The binder covers a patch of strands and loops on an archaeal PRC-barrel domain-containing protein. The strands offer a tyrosine and an isoleucine to pack against, and the neighbouring loops add asparagines, a second tyrosine and a negatively charged aspartate.

Target sequence: MRAELTSLFGLNIYTNNGVYVGKLQDLVIDVEEQKVTGLAVSDINRELFDISSRGIIIPYRWVITAADIIIIRDVIQRYKKRKED

Starting minibinder, 94 residues: SRLEELLILANVYHEVLERKAAQGKINPRQIETIASLLERIIRTLERAIRNGDERLAREALRIAREVRKHTEKYYASFPEEAQKAANKMFRVAQ

Predicted structure:
Amino acid sequence: MRAELTSLFGLNIYTNNGVYVGKLQDLVIDVEEQKVTGLAVSDINRELFDISSRGIIIPYRWVITAADIIIIRDVIQRYKKRKED
Amino acid sequence: SRLEELLILANVYHEVLERKAAQGKINPRQIETIASLLERIIRTLERAIRNGDERLAREALRIAREVRKHTEKYYASFPEEAQKAANKMFRVAQ
């Protein structure tokens, strides 16, 4: 049984270290090669991303699993908050 | 490896529970014990993987059974994402 791409829309995305990233809004496709190349992510975790845009594009190669929850490699180290935890 | 996969899923389950509690979608008192056990299994798994310690690996699997037991008390009331995160973790832990 295979998952349909539309079943992924709206799923939350976490890193493999359990850091919330955002919500899948759309997919980026390379039309010529007919393959998914990126994830368009909304509702981004502003503690992880210090950007003014409302969303980001994540390369599809970072995805570890994409079923009922999307998990990506923790390669987003630029924005690591020095938390007052 | 199975231990590494379990570590990932324990981290994700912990974060999902904390997020849903912060959003008011889960009563934080209901997840108090679950969150504590998840913190403990995460630390135990990290040590087991780092040291190749099979005794710590077995301890982590035992803690996973405790996580499942406490999850079952409230599972039906959890939002769908929390249920999904729990299911993924327990499938790997069995």
């Amino acid at each position: 049984m295979r998952a349909e791409l539309t079943s992924l829309f709206g799923l939350n995305i976490y890193t493999n270290n359990g850091v919330y990233v955002g919500k899948l809004q759309d997919l980026v496709i390379d039309v010529e090669e007919q393959k998914v190349t990126g994830l368009a992510v909304s509702d981004i975790n502003r503690e992880l991303f210090d950007i003014s845009s409302r969303g980001i594009i994540i390369p599809y190669r970072w995805v570890i699993t994409a079923a009922d929850i999307i998990i990506i490699r923790d390669v987003i180290q630029r924005y690591k908050k020095r938390k007052e935890d | 490896s199975r231990l590494e996969e379990l570590l990932i899923l324990a981290n994700v389950y912990h974060e999902v529970l904390e997020r849903k509690a912060a959003q008011g979608k889960i009563n934080p008192r209901q997840i108090e014990t679950i969150a504590s056990l998840l913190e403990r299994i995460i630390r135990t798994l990290e040590r087991a993987i780092r040291n190749g310690d099979e005794r710590l690996a077995r301890e982590a699997l035992r803690i996973a059974r405790e996580v499942r037991k406490h999850t079952e008390k409230y599972y039906a009331s959890f939002p769908e994402e929390a249920q999904k995160a729990a299911n993924k973790m327990f499938r790997v832990a069995q």

Two binder helices meet this surface. Helix 1 lies across target Tyr14, Ile71 and the loop that includes Asn16, Asn17 and Gly18. Helix 4 reaches target Asn12 and Tyr14 and the loop bearing Asp68 and Ile69. All structures and binding outcomes here are predicted by computation, not measured.

## Mutant 1: Lys84 to Arg

With binder Lys84 changed to Arg, predicted binding is equivalent to that of the starting design. The lysine on helix 4 rests against target Asp68. Arginine keeps that contact and adds a hydrogen bond to the aspartate's backbone, without evident benefit, so the mutation is not kept.

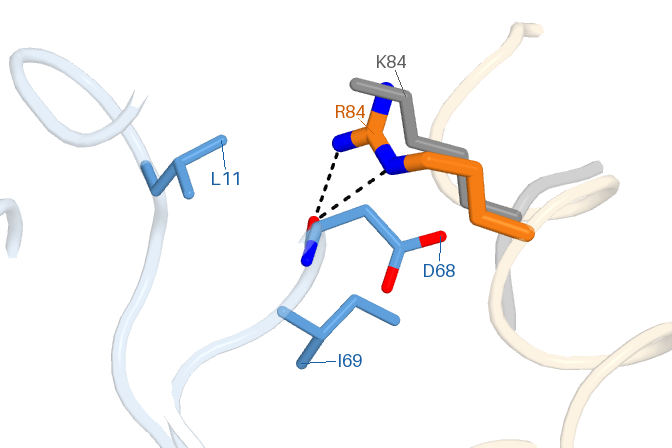
Lys84 to Arg, with the old side chain gray, the new one orange, and target Leu11, Asp68 and Ile69 blue. The close-ups each come from a single predicted structure, whose polar contacts are dashed; the text goes by what most predictions agree on, which may be fewer bonds.

## Mutant 2: Arg19 to Trp, Ala85 to Thr

For Arg19 to Trp with Ala85 to Thr, the prediction is greatly weakened binding. Binder Arg19 hydrogen-bonds to target Tyr14 and lies against both Tyr14 and Tyr20, while binder Ala85 only grazes target Ile69. The mutant cannot be placed reliably on the target. Arg19 has more to lose, but the pair does not separate the two effects.

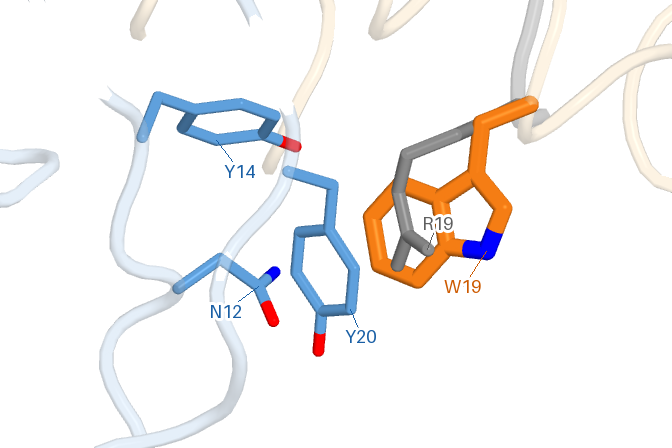
Arg19 to Trp beside target Asn12, Tyr14 and Tyr20.

## Mutant 3: Arg19 to His

After Arg19 to His, the binder is expected to hold the target far more loosely than the starting design does. No dependable complex emerges. Histidine is shorter and usually uncharged, so it probably cannot reproduce arginine's reach from helix 1 across the two target tyrosines.

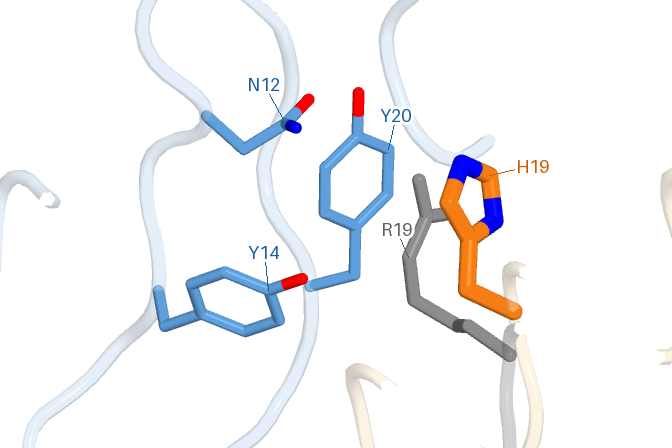
Arg19 to His near target Asn12, Tyr14 and Tyr20.

## Mutant 4: Glu15 to Pro

If Glu15 to Pro is introduced, modelled binding is severely impaired. Binder Glu15 sits against target Tyr14 and Gly18, whereas the mutant's position is uncertain. Proline lacks the backbone NH needed for helical hydrogen bonding and may distort helix 1.

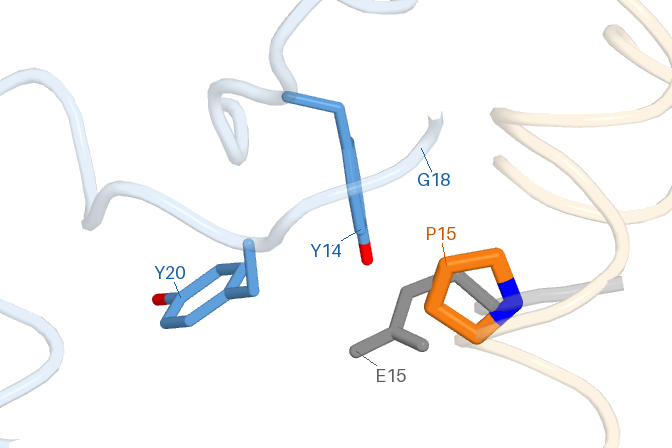
Glu15 to Pro, overlaid on the earlier pose, with target Tyr14, Gly18 and Tyr20.

## Mutant 5: Glu15 to Met

The Glu15 to Met mutant has much lower predicted affinity than the starting design, and no trustworthy bound structure. Methionine suits a helix, so backbone distortion is an unlikely cause. Its long side chain may instead fit poorly against target Tyr14 and Gly18.

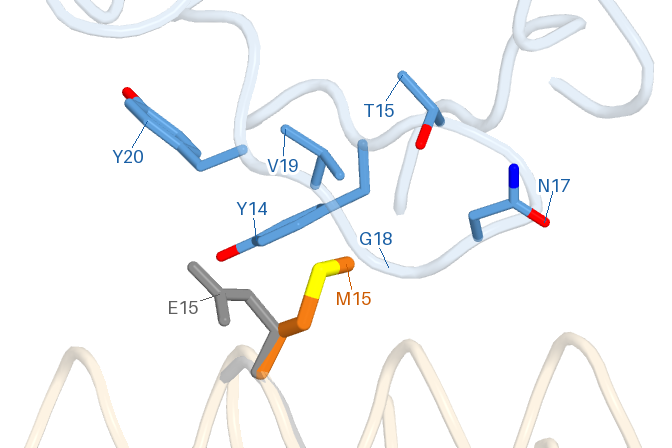
Glu15 to Met, overlaid on the earlier pose, with target residues including Tyr14, Gly18 and Tyr20.

## Mutant 6: Val12 to Tyr, Arg19 to Thr

In this binder, Val12 to Tyr with Arg19 to Thr sharply reduces computed binding. Binder Val12 nestles against target Tyr14 and Ile71, where a large ring may not fit, and threonine lacks arginine's reach. The new contacts cannot be read with confidence, and either mutation could be responsible.

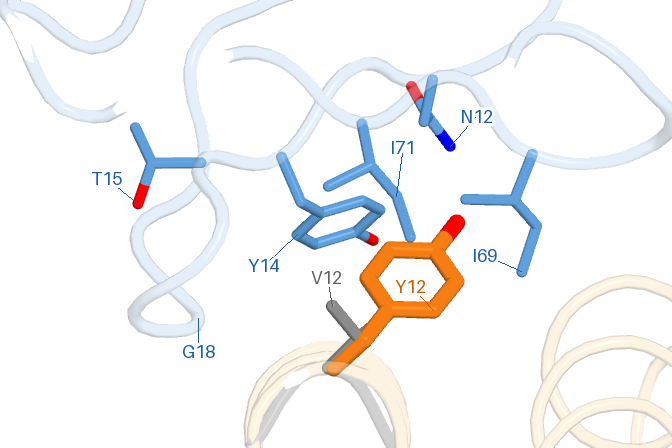
Val12 to Tyr, overlaid on the earlier pose, with target residues including Tyr14 and Ile71.

## Mutant 7: Glu81 to Ser, Lys88 to Ser

Set against the starting design, Glu81 to Ser with Lys88 to Ser is predicted to bind far worse. Binder Glu81 hydrogen-bonds to target Asn12 and Tyr14, and binder Lys88 forms a salt bridge with target Asp68. The mutant finds no convincing fit. Serine is probably too short for either role, though the two losses cannot be weighed separately.

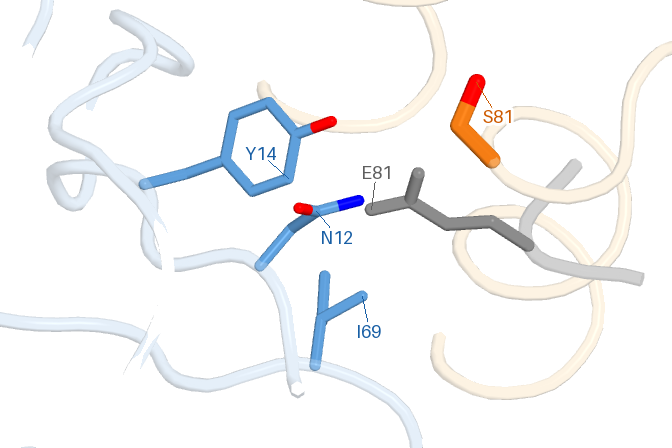
Glu81 to Ser beside target Asn12, Tyr14 and Ile69.

## Mutant 8: Val16 to Arg, Glu81 to Tyr

For Val16 to Arg with Glu81 to Tyr, the computed result is much weaker binding. Both original binder residues touch target Tyr14, from different helices. One mutation puts a long, charged side chain at a nonpolar contact, and the other removes a hydrogen-bonding carboxylate. Either might explain why no reliable complex is modelled.

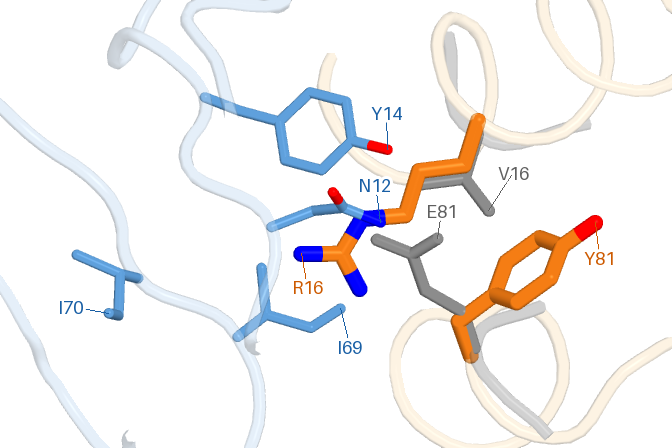
Glu81 to Tyr and Val16 to Arg, overlaid on the earlier pose, with target Asn12, Tyr14, Ile69 and Ile70.

## Mutant 9: Ile8 to His, Glu81 to Gln

After Ile8 to His and Glu81 to Gln, the predicted hold on the target is far looser. Binder Ile8 lies against target Asn16 and Ile71, and histidine makes that position more polar. Glutamine keeps glutamate's size but loses its charge and trades an acceptor for a donor. The bound arrangement is unresolved, and neither mutation can be singled out.

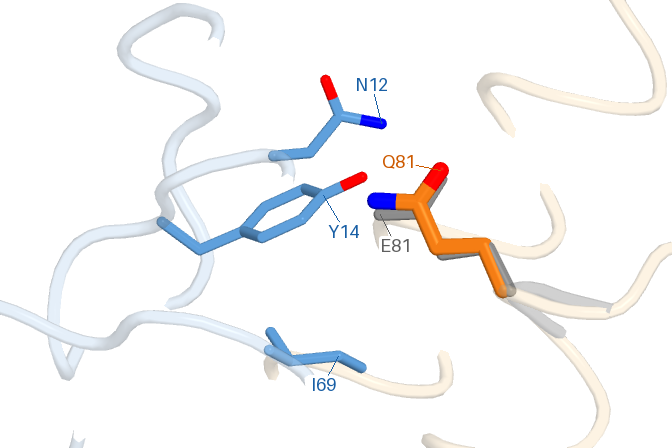
Glu81 to Gln, overlaid on the earlier pose, with target Asn12, Tyr14 and Ile69.

## Mutant 10: Lys84 to Arg, Lys88 to Arg

If Lys84 to Arg and Lys88 to Arg are introduced together, predicted binding improves. Binder Arg84 still leans on target Asp68, and adds a hydrogen bond to its backbone and contact with target Ile69. Binder Arg88 preserves the salt bridge to Asp68 and gains a hydrogen bond to target Thr65.

Arginine's broad guanidinium group offers more hydrogen-bond donors than lysine's amine, which may suit this acidic site. Since Lys84 to Arg alone makes little difference, the gain appears to need Arg88, by itself or in partnership. Both mutations are carried forward in the best design so far.

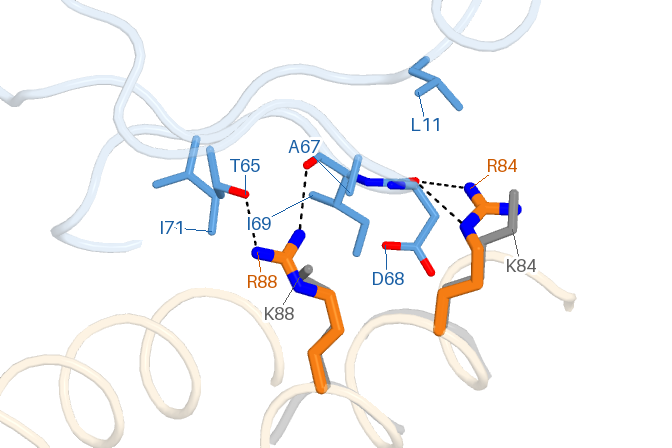
Lys88 to Arg and Lys84 to Arg, with target residues including Thr65, Asp68 and Ile69.

## Mutant 11: Arg19 to His

On this new background, Arg19 to His gives much lower expected affinity than the best design so far. Arginine's contacts with target Tyr14 and Tyr20 are given up, and placement is again uncertain. The helix 4 arginines apparently cannot make up for this loss on helix 1.

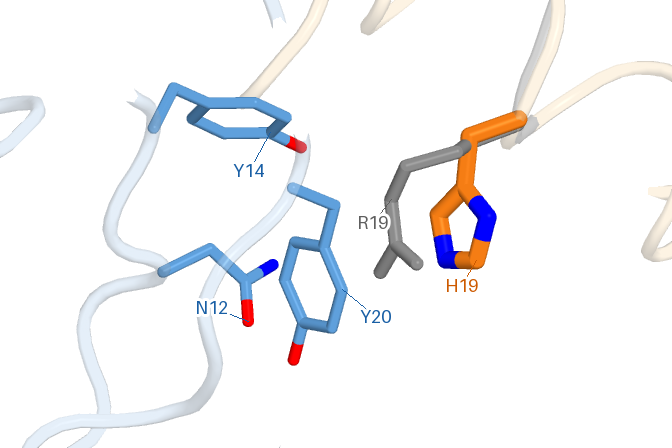
Arg19 to His, overlaid on the earlier pose, with target Asn12, Tyr14 and Tyr20.

## Mutant 12: Arg19 to Val

Arg19 to Val greatly reduces modelled binding and leaves no credible docking arrangement. Valine's side chain cannot hydrogen-bond to target Tyr14 and is probably too short to reach target Tyr20. A nonpolar surface alone does not seem to satisfy these rings.

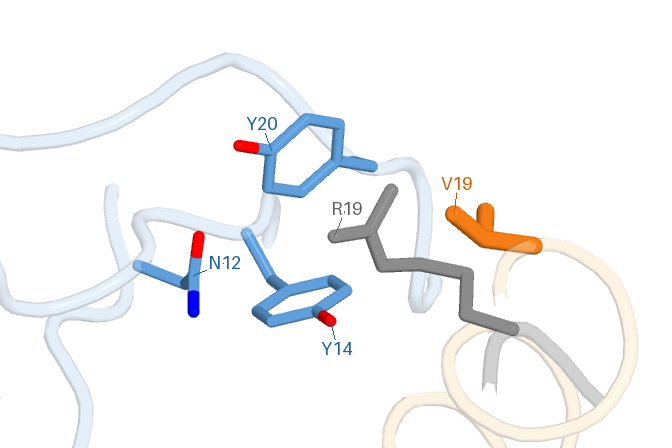
Arg19 to Val beside target Asn12, Tyr14 and Tyr20.

## Mutant 13: Val16 to Trp

Compared with the best design so far, Val16 to Trp is predicted to bind far worse. Binder Val16 makes a compact contact with target Tyr14. The much larger indole may hold helix 1 away from the strand, although the mutant complex is too uncertain to show this.

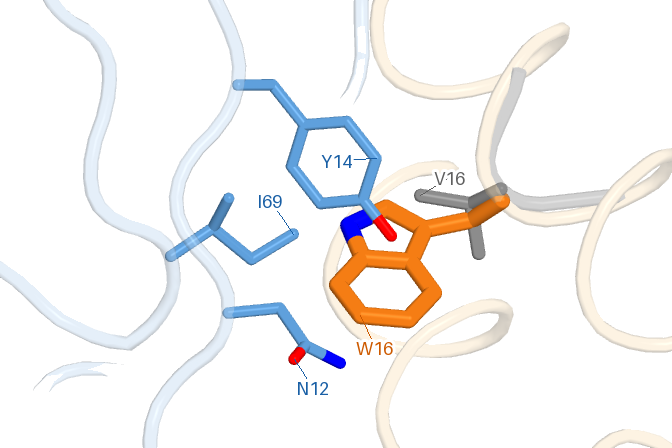
Val16 to Trp, overlaid on the earlier pose, with target Asn12, Tyr14 and Ile69.

## Mutant 14: Val16 to Ile

For Val16 to Ile, the prediction is improved binding. Isoleucine meets target Tyr14 as valine does, while binder Arg19 stops packing against that ring. The contacts alone do not explain the gain, but one extra carbon on a similarly branched side chain may fill the space better. Ile16 joins the best design so far.

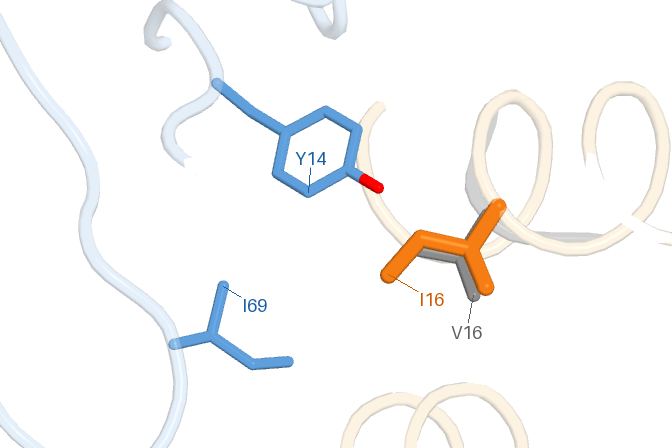
Val16 to Ile beside target Tyr14 and Ile69.

## Mutant 15: Arg19 to Leu

After Arg19 to Leu, the binder is expected to grip far more loosely than the best design so far. Here binder Arg19 rests against target Tyr20, and the leucine mutant has no well-defined placement. Leucine is both helix-friendly and hydrophobic, which suggests that arginine's length or charged tip is what matters.

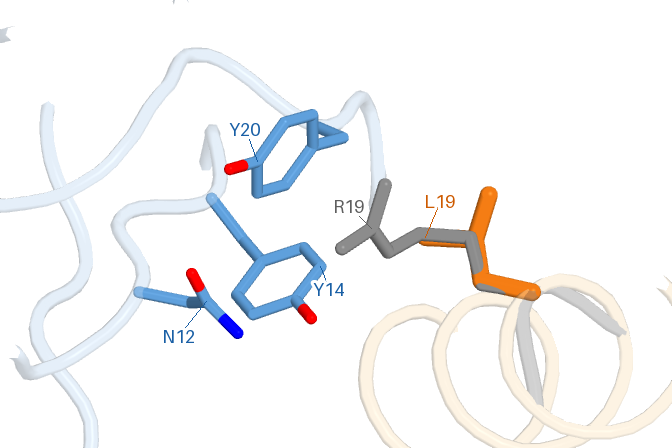
Arg19 to Leu, overlaid on the earlier pose, with target Asn12, Tyr14 and Tyr20.

## Mutant 16: Ile16 to Phe

If Ile16 to Phe is introduced, computed binding suffers badly. Isoleucine's contact with target Tyr14 gives way to an unreliable complex. Aromatic rings can stack, but this result, like that for tryptophan, suggests that binder position 16 lacks room for one.

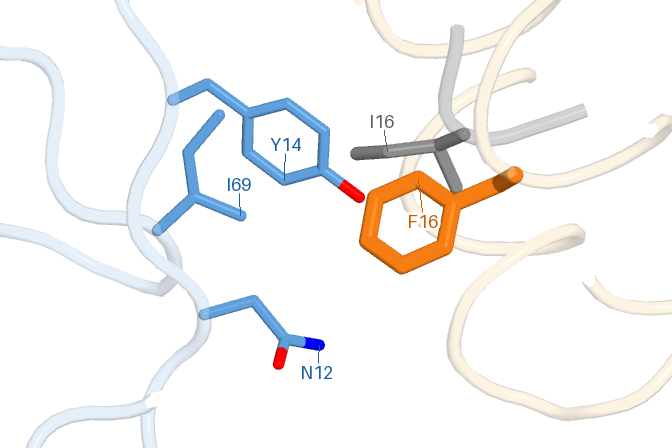
Ile16 to Phe near target Asn12, Tyr14 and Ile69.

## Mutant 17: Asn11 to Gln

The Asn11 to Gln mutant has far lower predicted affinity than the best design so far. Binder Asn11, on helix 1, lies against target Asn17. Glutamine carries the same amide one carbon farther out, so the fit may depend on length, but without a dependable structure the cause stays open.

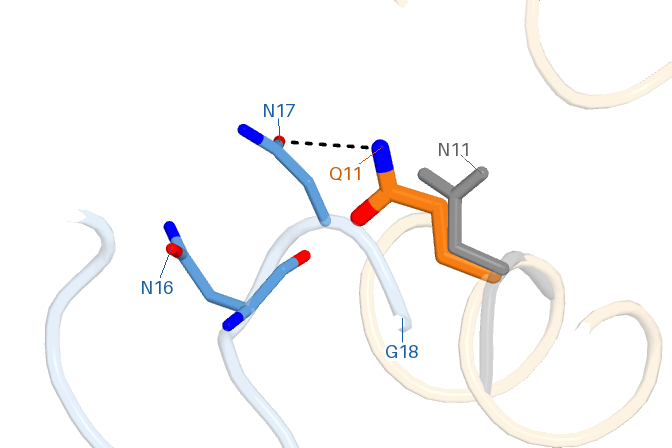
Asn11 to Gln beside target Asn16, Asn17 and Gly18.

## Mutant 18: Glu15 to Gly

In this binder, Glu15 to Gly boosts predicted binding. Glutamate lies against target Tyr14 and Gly18, whereas glycine merely brushes Gly18, so added contact is not the explanation. Glycine usually destabilizes a helix, but here it may relieve crowding or avoid burying a charge. A cramped site would also fit the methionine and proline results. Gly15 is carried forward.

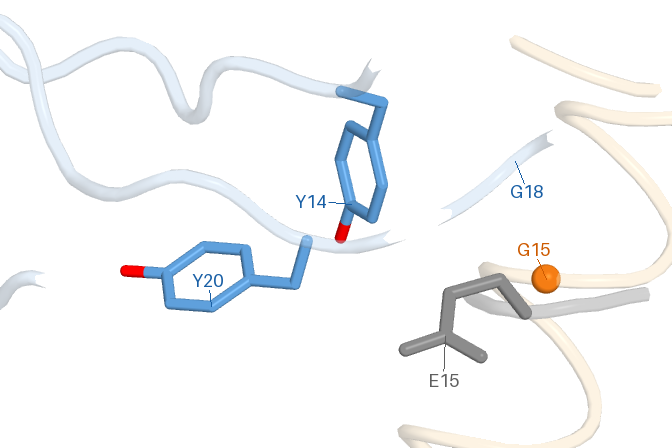
Glu15 to Gly beside target Tyr14, Gly18 and Tyr20.

## Mutant 19: Arg88 to Val

Against the best design so far, Arg88 to Val is predicted to bind worse. Valine still touches target Asp68 but cannot form arginine's salt bridge. A new contact between binder Val12 and target Ile69 apparently does not repay the lost charge pairing, so Arg88 stays.

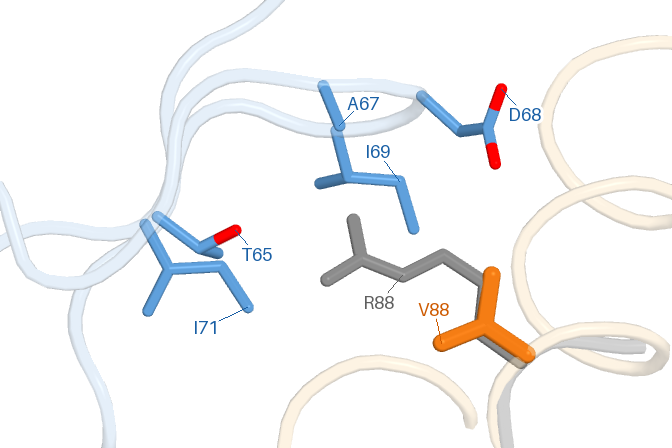
Arg88 to Val, with target residues including Thr65, Asp68 and Ile69.

## What this target wants

The best design overall is mutant 18, which carries Glu15 to Gly, Val16 to Ile, Lys84 to Arg and Lys88 to Arg. It is predicted to bind far better than the starting design, and its interface is modelled with confidence.

Final sequence: SRLEELLILANVYHGILERKAAQGKINPRQIETIASLLERIIRTLERAIRNGDERLAREALRIAREVRKHTEKYYASFPEEAQRAANRMFRVAQ

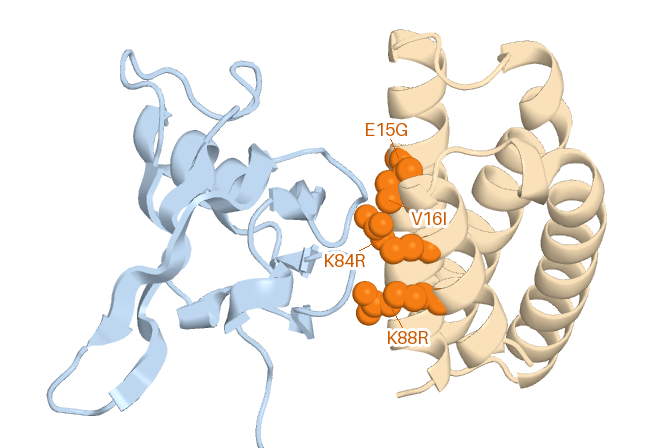
The final complex, with the target pale blue, the binder pale orange, and side chains that differ from the start as orange spheres.

On binder helix 1, the predictions favor compact aliphatic side chains: Ile8 against target Asn16 and Ile71, Val12 against target Tyr14 and Ile71, and Ile16 against target Tyr14. They also favor a short amide at position 11, glycine at 15, and arginine at 19, which in the final model hydrogen-bonds to target Tyr14 and rests on Tyr20.

On helix 4, they favor charged side chains. Binder Glu81 hydrogen-bonds to target Asn12 and Tyr14, while binder Arg84 and Arg88 engage the backbone and carboxylate of target Asp68, respectively. The hydrogen bond to target Thr65 is absent from the final model. The case for binder Ile8, Val12 and Glu81 is less direct, because each is mutated only alongside another residue.

The predictions argue against aromatic rings at binder position 16, proline or methionine at 15, a longer amide at 11, replacing Arg19, and removing the positive charge at 88.